Designing a minibinder against the RuvB helicase

The target is the Holliday junction ATP-dependent DNA helicase RuvB from Actinomycetes.

Target sequence: MLLKLELYSPDELARIVRRSSGLLGVPCDDGGAAELAKCSRGTPRVANRLLKRVRDFAEVMGDGTVTEQTAKLALQRMDIDALGLDELDRSLLRAIIELYSGGPVGLETLAAALGEESVTLEDVCEPYLMQMGFLARTPRGRVVTDAAYRHLGLKPPARAAQTDAVQQQLADILPED

Starting binder sequence: QSLMDFLDEEMLEEFQAEYEAFRRARARRGSSSREEDDEFIDKINDLQDALEREYERRQRAAQ

Backbone model:
């Protein structure tokens, strides 16, 4: 039985960022910690990596304090969006949308299309994308949601453009009442 | 005891001597080097991963 690992909450990650910033002697206010936490993909290693990089940015481009605004500017420069998606995350969603009409599509097929290892997609990208409601695993493969289209600035397909299988799978996930 | 409380307590205990050495080196220089910070962050990450596994092991053994 696989160990069920849960992603860290934003509050837990903010606590982790504050601990790490204290250890490093990096000035980081509550807004900075919260912003890094939101972009850390539920993952302490990502949070600490972002802290290092945002500290470097704050020292060069500001007064050395990691604030909400300094963190936002640094993350934007690193091509990390407001929800913590990086270029690989967005490329995964785009591949499903552009090559496979929003899904369903199998993991091995996506890995080949992206030139990535299946384990990287399955273990690094997909858990966060599913938690955010951008991706779903169905019996026939991975599908993206309308929220994923909107996050990427794309128009979700009209209902007539989706397959019956995709519509049925999304309906099965949603609660009835 | 929550996972976060466990991590905070064990991280401080495990890093106490390294904290003092790191802080003394920074005080001498006036700042830390990026290479030393990177190594220290890597140790933080590795210890946190190990403590997460230890916490889950203890939780299972207590069940």
């Amino acid at each position: 039985m696989l160990l069920k690992l849960e992603l860290y909450s934003p509050d837990e990650l903010a606590r982790i960022v504050r601990r790490s910033s204290g250890l490093l002697g990096v000035p980081c206010d509550d807004g900075g910690a919260a912003e890094l936490a939101k972009c850390s993909r539920g993952t302490p290693r990502v949070a600490n990596r972002l802290l290092k990089r945002v500290r470097d940015f704050a020292e060069v481009m500001g007064d050395g304090t990691v604030t909400e605004q300094t963190a936002k500017l640094a993350l934007q420069r690193m091509d990390i969006d407001a929800l913590g998606l990086d270029e690989l995350d967005r490329s995964l969603l785009r591949a499903i949308i552009e090559l496979y009409s929003g899904g369903p599509v199998g993991l091995e097929t996506l890995a080949a299309a992206l030139g990535e290892e299946s384990v990287t997609l399955e273990d690094v990208c997909e858990p966060y994308l599913m938690q955010m409601g951008f991706l779903a695993r169905t019996p026939r493969g991975r599908v993206v949601t309308d929220a994923a289209y909107r996050h990427l600035g794309l128009k979700p397909p009209a209902r007539a453009a989706q397959t019956d299988a995709v519509q049925q799978q999304l309906a099965d996930i949603l609660p009835e009442d | 005891q929550s996972l976060m409380d466990f991590l905070d307590e064990e991280m401080l205990e495990e890093f106490q001597a390294e904290y003092e050495a790191f802080r003394r080196a920074r005080a001498r220089r006036g700042s830390s080097s990026r290479e030393e910070d990177d190594e220290f962050i890597d140790k933080i990450n590795d210890l946190q991963d190990a403590l997460e596994r230890e916490y889950e092991r203890r939780q299972r053994a207590a069940q």

All structures and binding effects described here are inferred by computation, not observed in experiments.

1. The first variant makes the mutation Phe15Met in helix 1 of the binder, where the phenylalanine has no steady contact with the target. Predicted binding is improved. Methionine has no steady contact either, so the interface does not explain the gain. This variant becomes the incumbent, the best design so far and the base for further mutations.

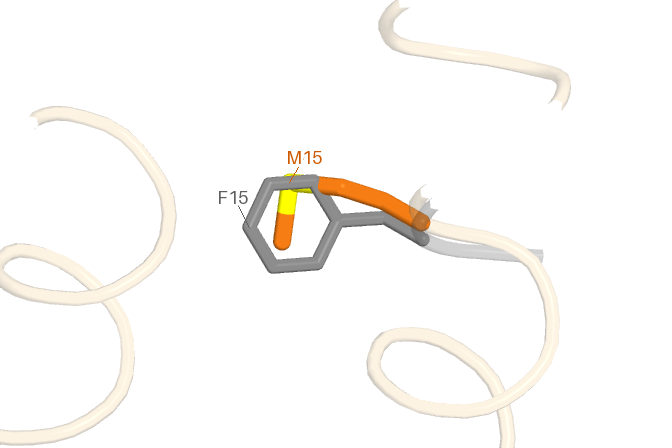
Phe15Met, with the old side chain gray and the new one orange; target residues, blue in other close-ups, are too distant to appear. Throughout, dashed lines are the polar contacts of just the one model drawn; only those that persist from model to model count as bonds in the text.

2. Asp8Glu and Phe22Met both alter helix 1, where Asp8 forms salt bridges with target Arg15 and Arg19, and Phe22 rests against target Leu24. The pair is computed to be unfavorable and is dropped. Met22 still meets Leu24, but Glu8 pairs only with Arg15. Losing the Arg19 bridge may be the cost, though either mutation could be responsible.

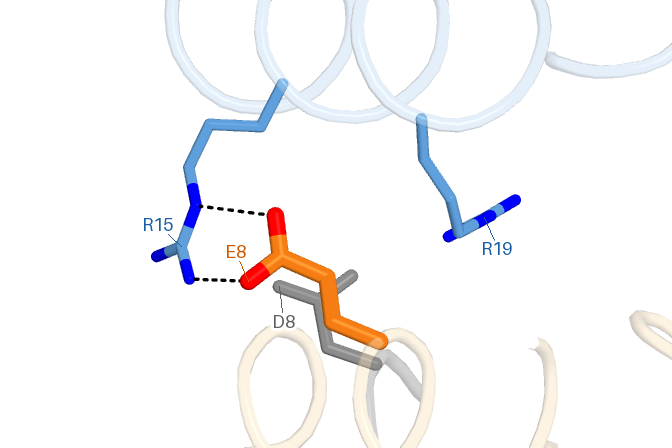
Asp8Glu beside target Arg15 and Arg19.

3. Met4Arg replaces a helix 1 residue nestled among target Tyr8, Glu12, Arg15 and Ile16, while Asp49Ala, in helix 2, replaces a salt-bridge partner of target Arg45. Predicted binding is sharply reduced, and the incumbent stays. The variant cannot be placed reliably on the target, so its contacts are unknown. Both mutations make the binder more positive, which probably suits this arginine-rich surface poorly.

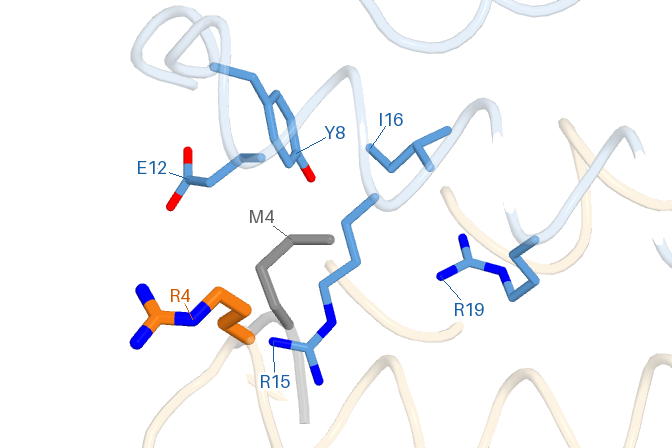
Met4Arg, overlaid on the incumbent's pose, with target Tyr8, Glu12, Arg15, Ile16 and Arg19.

4. Asp5Leu and Asp49Thr change aspartates that pair with target Arg15 and Arg45, from helices 1 and 2 respectively. Together they are predicted to be strongly deleterious and are discarded. No dependable binding geometry emerges, perhaps because neither new side chain can balance an arginine's charge.

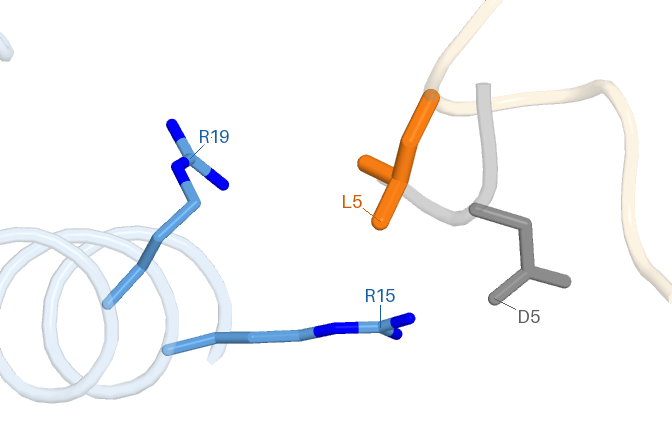
Asp5Leu, overlaid on the incumbent's pose, with target Arg15 and Arg19.

5. Asp8Pro changes the partner of target Arg15 and Arg19, and Phe40Tyr changes a helix 2 ring lying against target Leu23. This variant is a far poorer predicted binder than the incumbent, and its placement is uncertain. Proline removes a charge and may disrupt the helix, while tyrosine brings a hydroxyl to a nonpolar contact. Their effects cannot be separated here.

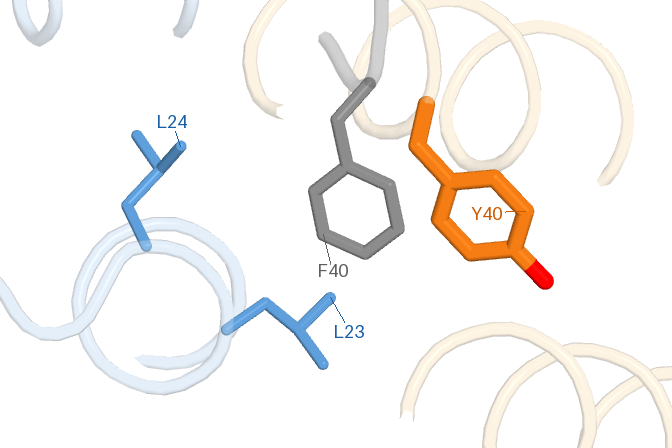
Phe40Tyr beside target Leu23 and Leu24.

6. Asn45Leu acts alone in helix 2, where the asparagine leans on target Arg45 and hydrogen-bonds to target Asn48. It is predicted to diminish binding greatly and is not kept. The modelled complex is unreliable, but leucine is similar in size and its side chain cannot hydrogen-bond, which suggests that the polar amide matters.

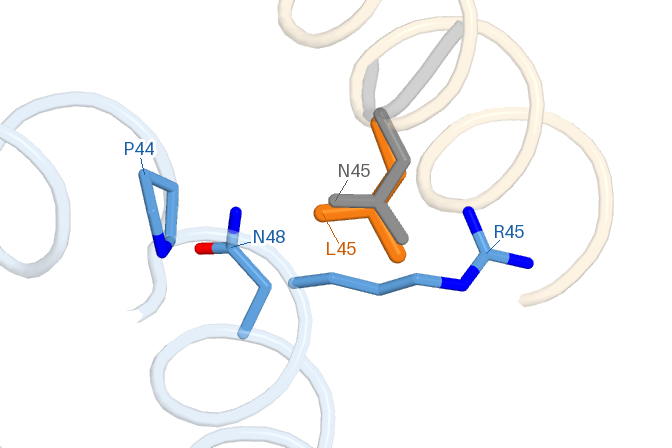
Asn45Leu with target Pro44, Arg45 and Asn48.

7. Gln48Trp replaces a helix 2 glutamine that hydrogen-bonds to target Arg19 and sits against target Pro44. The mutation is computed to be highly unfavorable, so the incumbent stands. No clear docking arrangement is found. Tryptophan's double ring may simply be too bulky for this site.

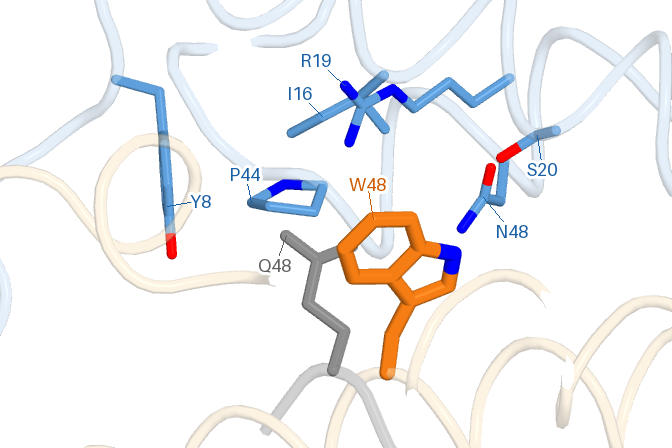
Gln48Trp among target Tyr8, Ile16, Arg19, Ser20, Pro44 and Asn48.

8. Arg26Leu changes a helix 1 residue that hydrogen-bonds to the backbone of target Leu24, and Asp49Asn changes the aspartate paired with target Arg45. Predicted binding is greatly reduced, leaving no trustworthy complex, and both are dropped. Asparagine keeps aspartate's shape without its charge, hinting that the charge matters, although Arg26Leu could also account for the loss.

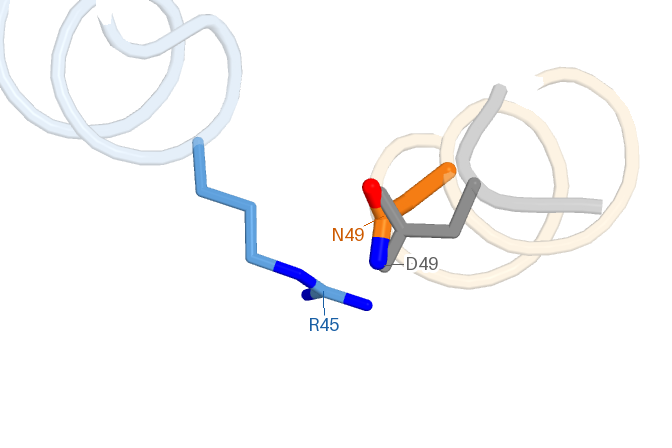
Asp49Asn, overlaid on the incumbent's pose, with target Arg45.

9. Asn45Gln lengthens the binder side chain that touches target Arg45 and hydrogen-bonds to target Asn48. It is predicted to be strongly deleterious and is set aside. Gln45 still touches Arg45 but loses the hydrogen bond. Nearby, binder Ile41 gains contact with Asn48, and the salt bridge to target Lys52 passes from binder Asp38 to Asp42. Taken with Asn45Leu, this suggests the position needs both an amide and asparagine's short reach.

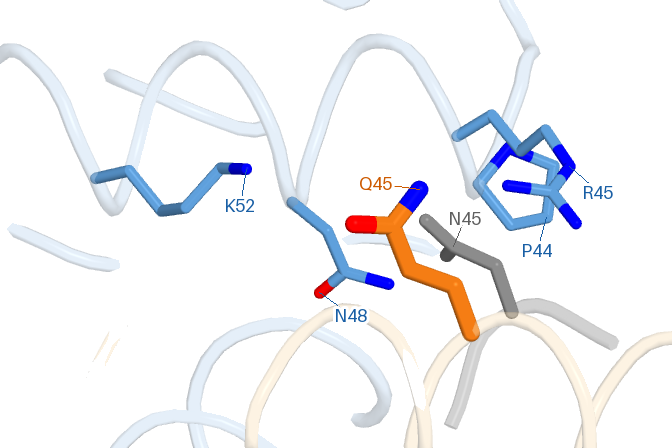
Asn45Gln with target Pro44, Arg45, Asn48 and Lys52.

10. Arg34Asp and Gln48His both lie in helix 2, where Arg34 pairs with target Asp56 and Gln48 contacts target Arg19 and Pro44. The combination is predicted to boost binding and becomes the incumbent. Asp34 forms a salt bridge with target Lys52, despite sitting near the like-charged Asp56. His48 gives up the Arg19 hydrogen bond for one to target Tyr8 and fits against Tyr8, Ile16 and Pro44. Its compact ring may fill a space too small for tryptophan, though neither mutation can be credited alone. Elsewhere, binder Met15 and Ile41 gain contact with target Leu23 and Asn48 respectively, and binder Arg26 loses its bond to the target backbone.

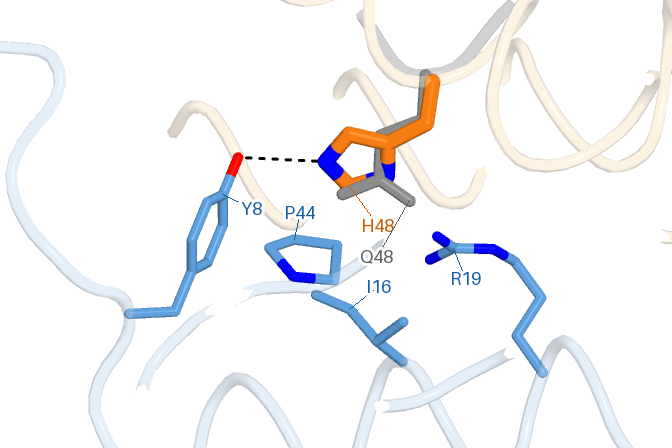
Gln48His among target Tyr8, Ile16, Arg19 and Pro44.

11. Lys43Met changes a helix 2 residue with no lasting target contact, and His48Asn replaces the ring against target Tyr8, Ile16 and Pro44. The result is a poorer predicted binder, so the incumbent remains. Binder Asn48 hydrogen-bonds to target Arg19, and binder Arg26 regains its bond to the target Leu24 backbone. The histidine's contacts are gone, however, which plausibly explains the decline.

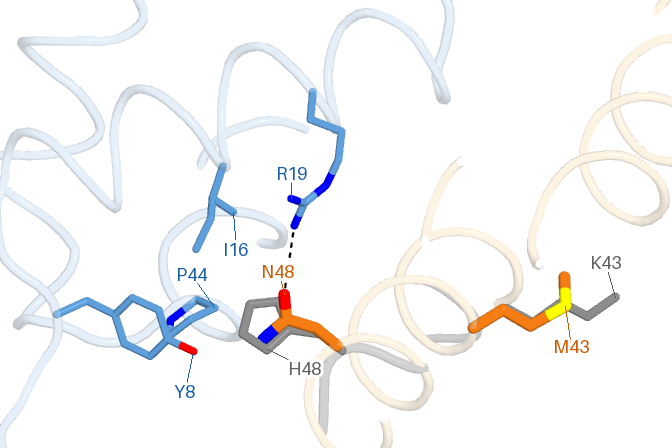
His48Asn and Lys43Met, with target Tyr8, Ile16, Arg19 and Pro44.

12. Arg26Tyr replaces a binder arginine that now sits near the like-charged target Arg55. The mutation is computed to be very unfavorable and is rejected. The variant has no reliable placement, and the old contacts do not explain why, since removing a repulsion might have been expected to help.

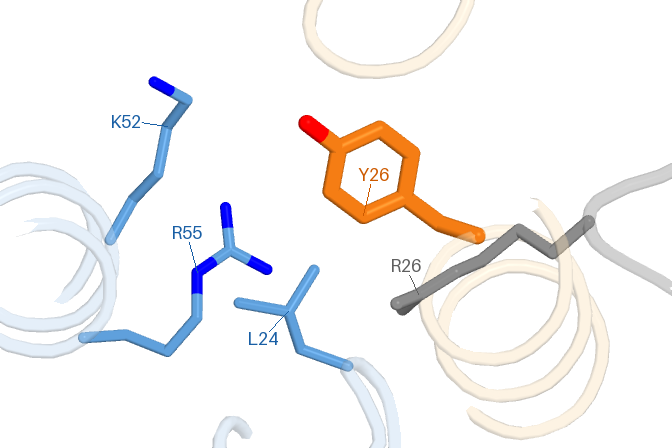
Arg26Tyr, overlaid on the incumbent's pose, with target Leu24, Lys52 and Arg55.

13. Arg26Ile changes the same neighbor of target Arg55, while Asp49Tyr changes the acidic partner of target Arg45. They are predicted to diminish binding severely, and neither is kept. With the geometry unresolved, the lost salt bridge is one possible cause, but Arg26Tyr shows that replacing the arginine alone can be enough.

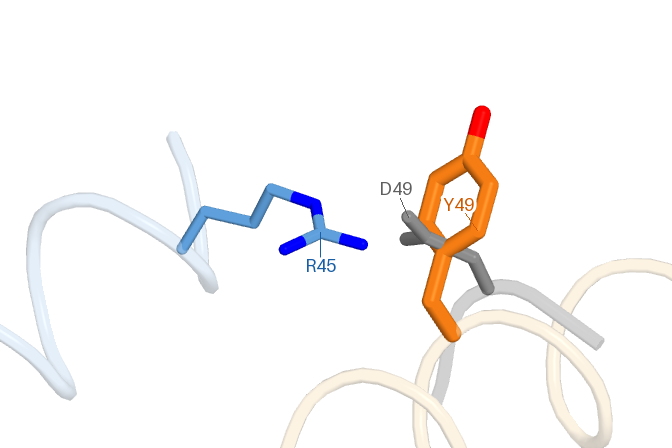
Asp49Tyr, overlaid on the incumbent's pose, with target Arg45.

14. Tyr19Asp swaps a helix 1 ring resting on target Leu23 for a short acid. Predicted binding is essentially unchanged, and the incumbent keeps its tyrosine. Asp19 only grazes Leu23, so the ring's contact may contribute little.

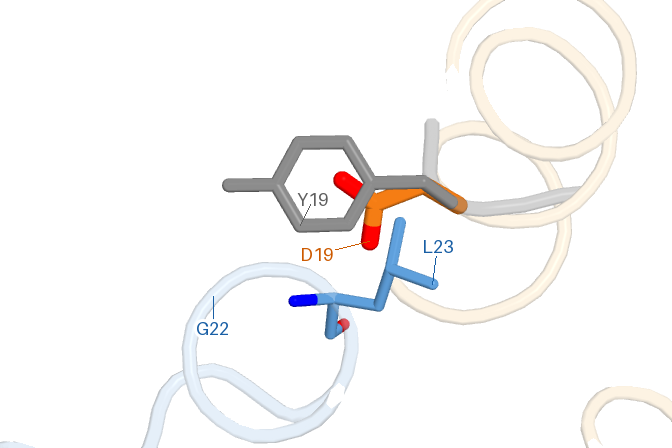
Tyr19Asp beside target Gly22 and Leu23.

15. Leu12Trp enlarges a helix 1 residue that just brushes target Arg19 and Leu23. It comes with Ile41Thr, at a helix 2 position surrounded by target Leu24, Asn48, Arg49 and Lys52. This is a much poorer predicted binder, with no convincing fit to the target, and it is discarded. Tryptophan may crowd the interface, or the smaller, polar threonine may leave a gap.

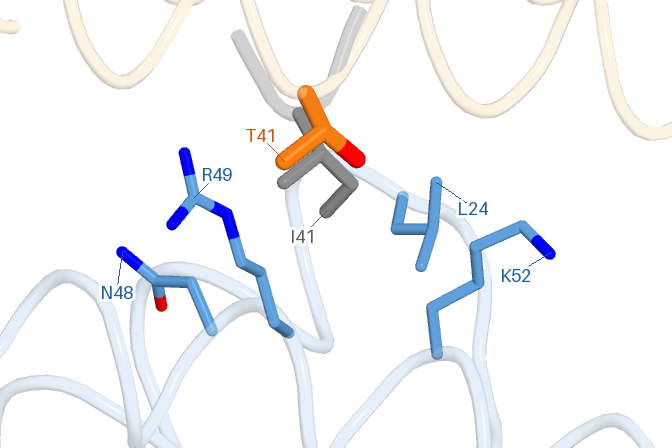
Ile41Thr, overlaid on the incumbent's pose, with target Leu24, Asn48, Arg49 and Lys52.

16. Phe22Tyr adds a hydroxyl to a helix 1 ring that makes only glancing contact with target Leu24 in the incumbent. It is predicted to be beneficial and is carried forward. Tyr22 settles against Leu24 and hydrogen-bonds to target Arg55. Binder Arg26 gains a salt bridge with target Glu59, while binder Asp38 loses its bridge to target Lys52. Tyrosine probably suits this border between nonpolar and charged surface because it can engage both.

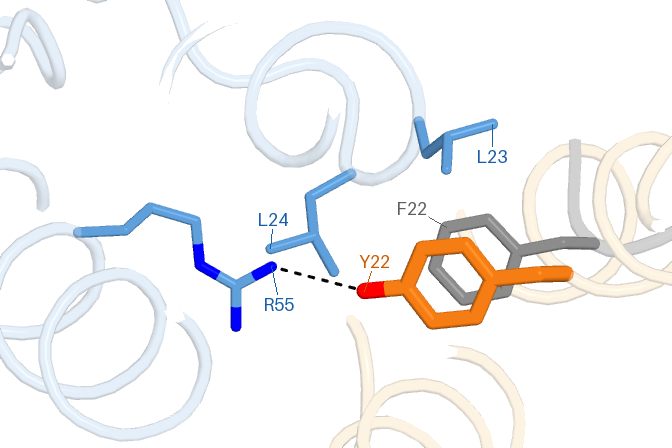
Phe22Tyr with target Leu23, Leu24 and Arg55.

The best design overall is variant 16, which carries Phe15Met, Phe22Tyr, Arg34Asp and Gln48His. It is a far better predicted binder than the starting design, and its interface is modelled with confidence.

Final binder sequence: QSLMDFLDEEMLEEMQAEYEAYRRARARRGSSSDEEDDEFIDKINDLHDALEREYERRQRAAQ

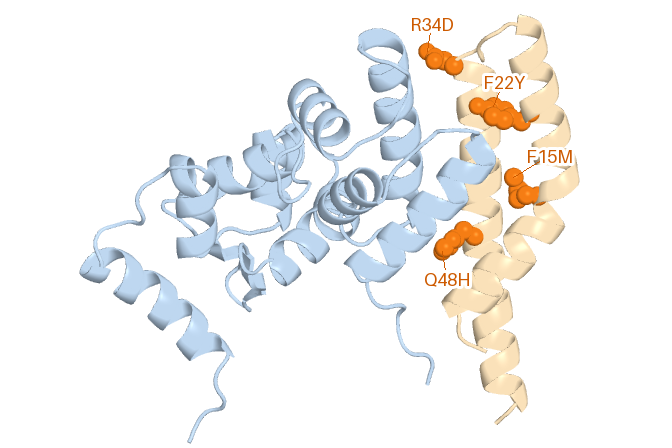
The final complex, with the target pale blue, the binder pale orange and side chains that differ from the start as orange spheres.

Against this target, the predictions favor acidic side chains facing the basic surface: binder Asp5 and Asp8 at the target's Arg15 and Arg19 patch, Asp46 and Asp49 at target Arg45, and Asp34, Asp37 and Asp42 at target Lys52, Arg55 and Arg49 respectively. Nonpolar side chains complete the fit, with binder Met4 against target Tyr8 and Ile16, and binder Phe40, Ile41 and Ile44 covering the target's Leu23 and Leu24 patch.

The clearest individual preferences in the binder are asparagine at 45 for its hydrogen bond, tyrosine at 22 for its ring and hydroxyl, arginine over tyrosine at 26, and methionine at 15 for reasons that remain unclear. A compact polar ring appears to suit position 48, while position 19 tolerates aspartate. The predictions argue against tryptophan at 48 and against a longer or nonpolar side chain at 45. They also caution against replacing Asp5, Asp8 or Asp49, or making Met4, Phe40 or Ile41 more polar, although that evidence comes only from paired mutations.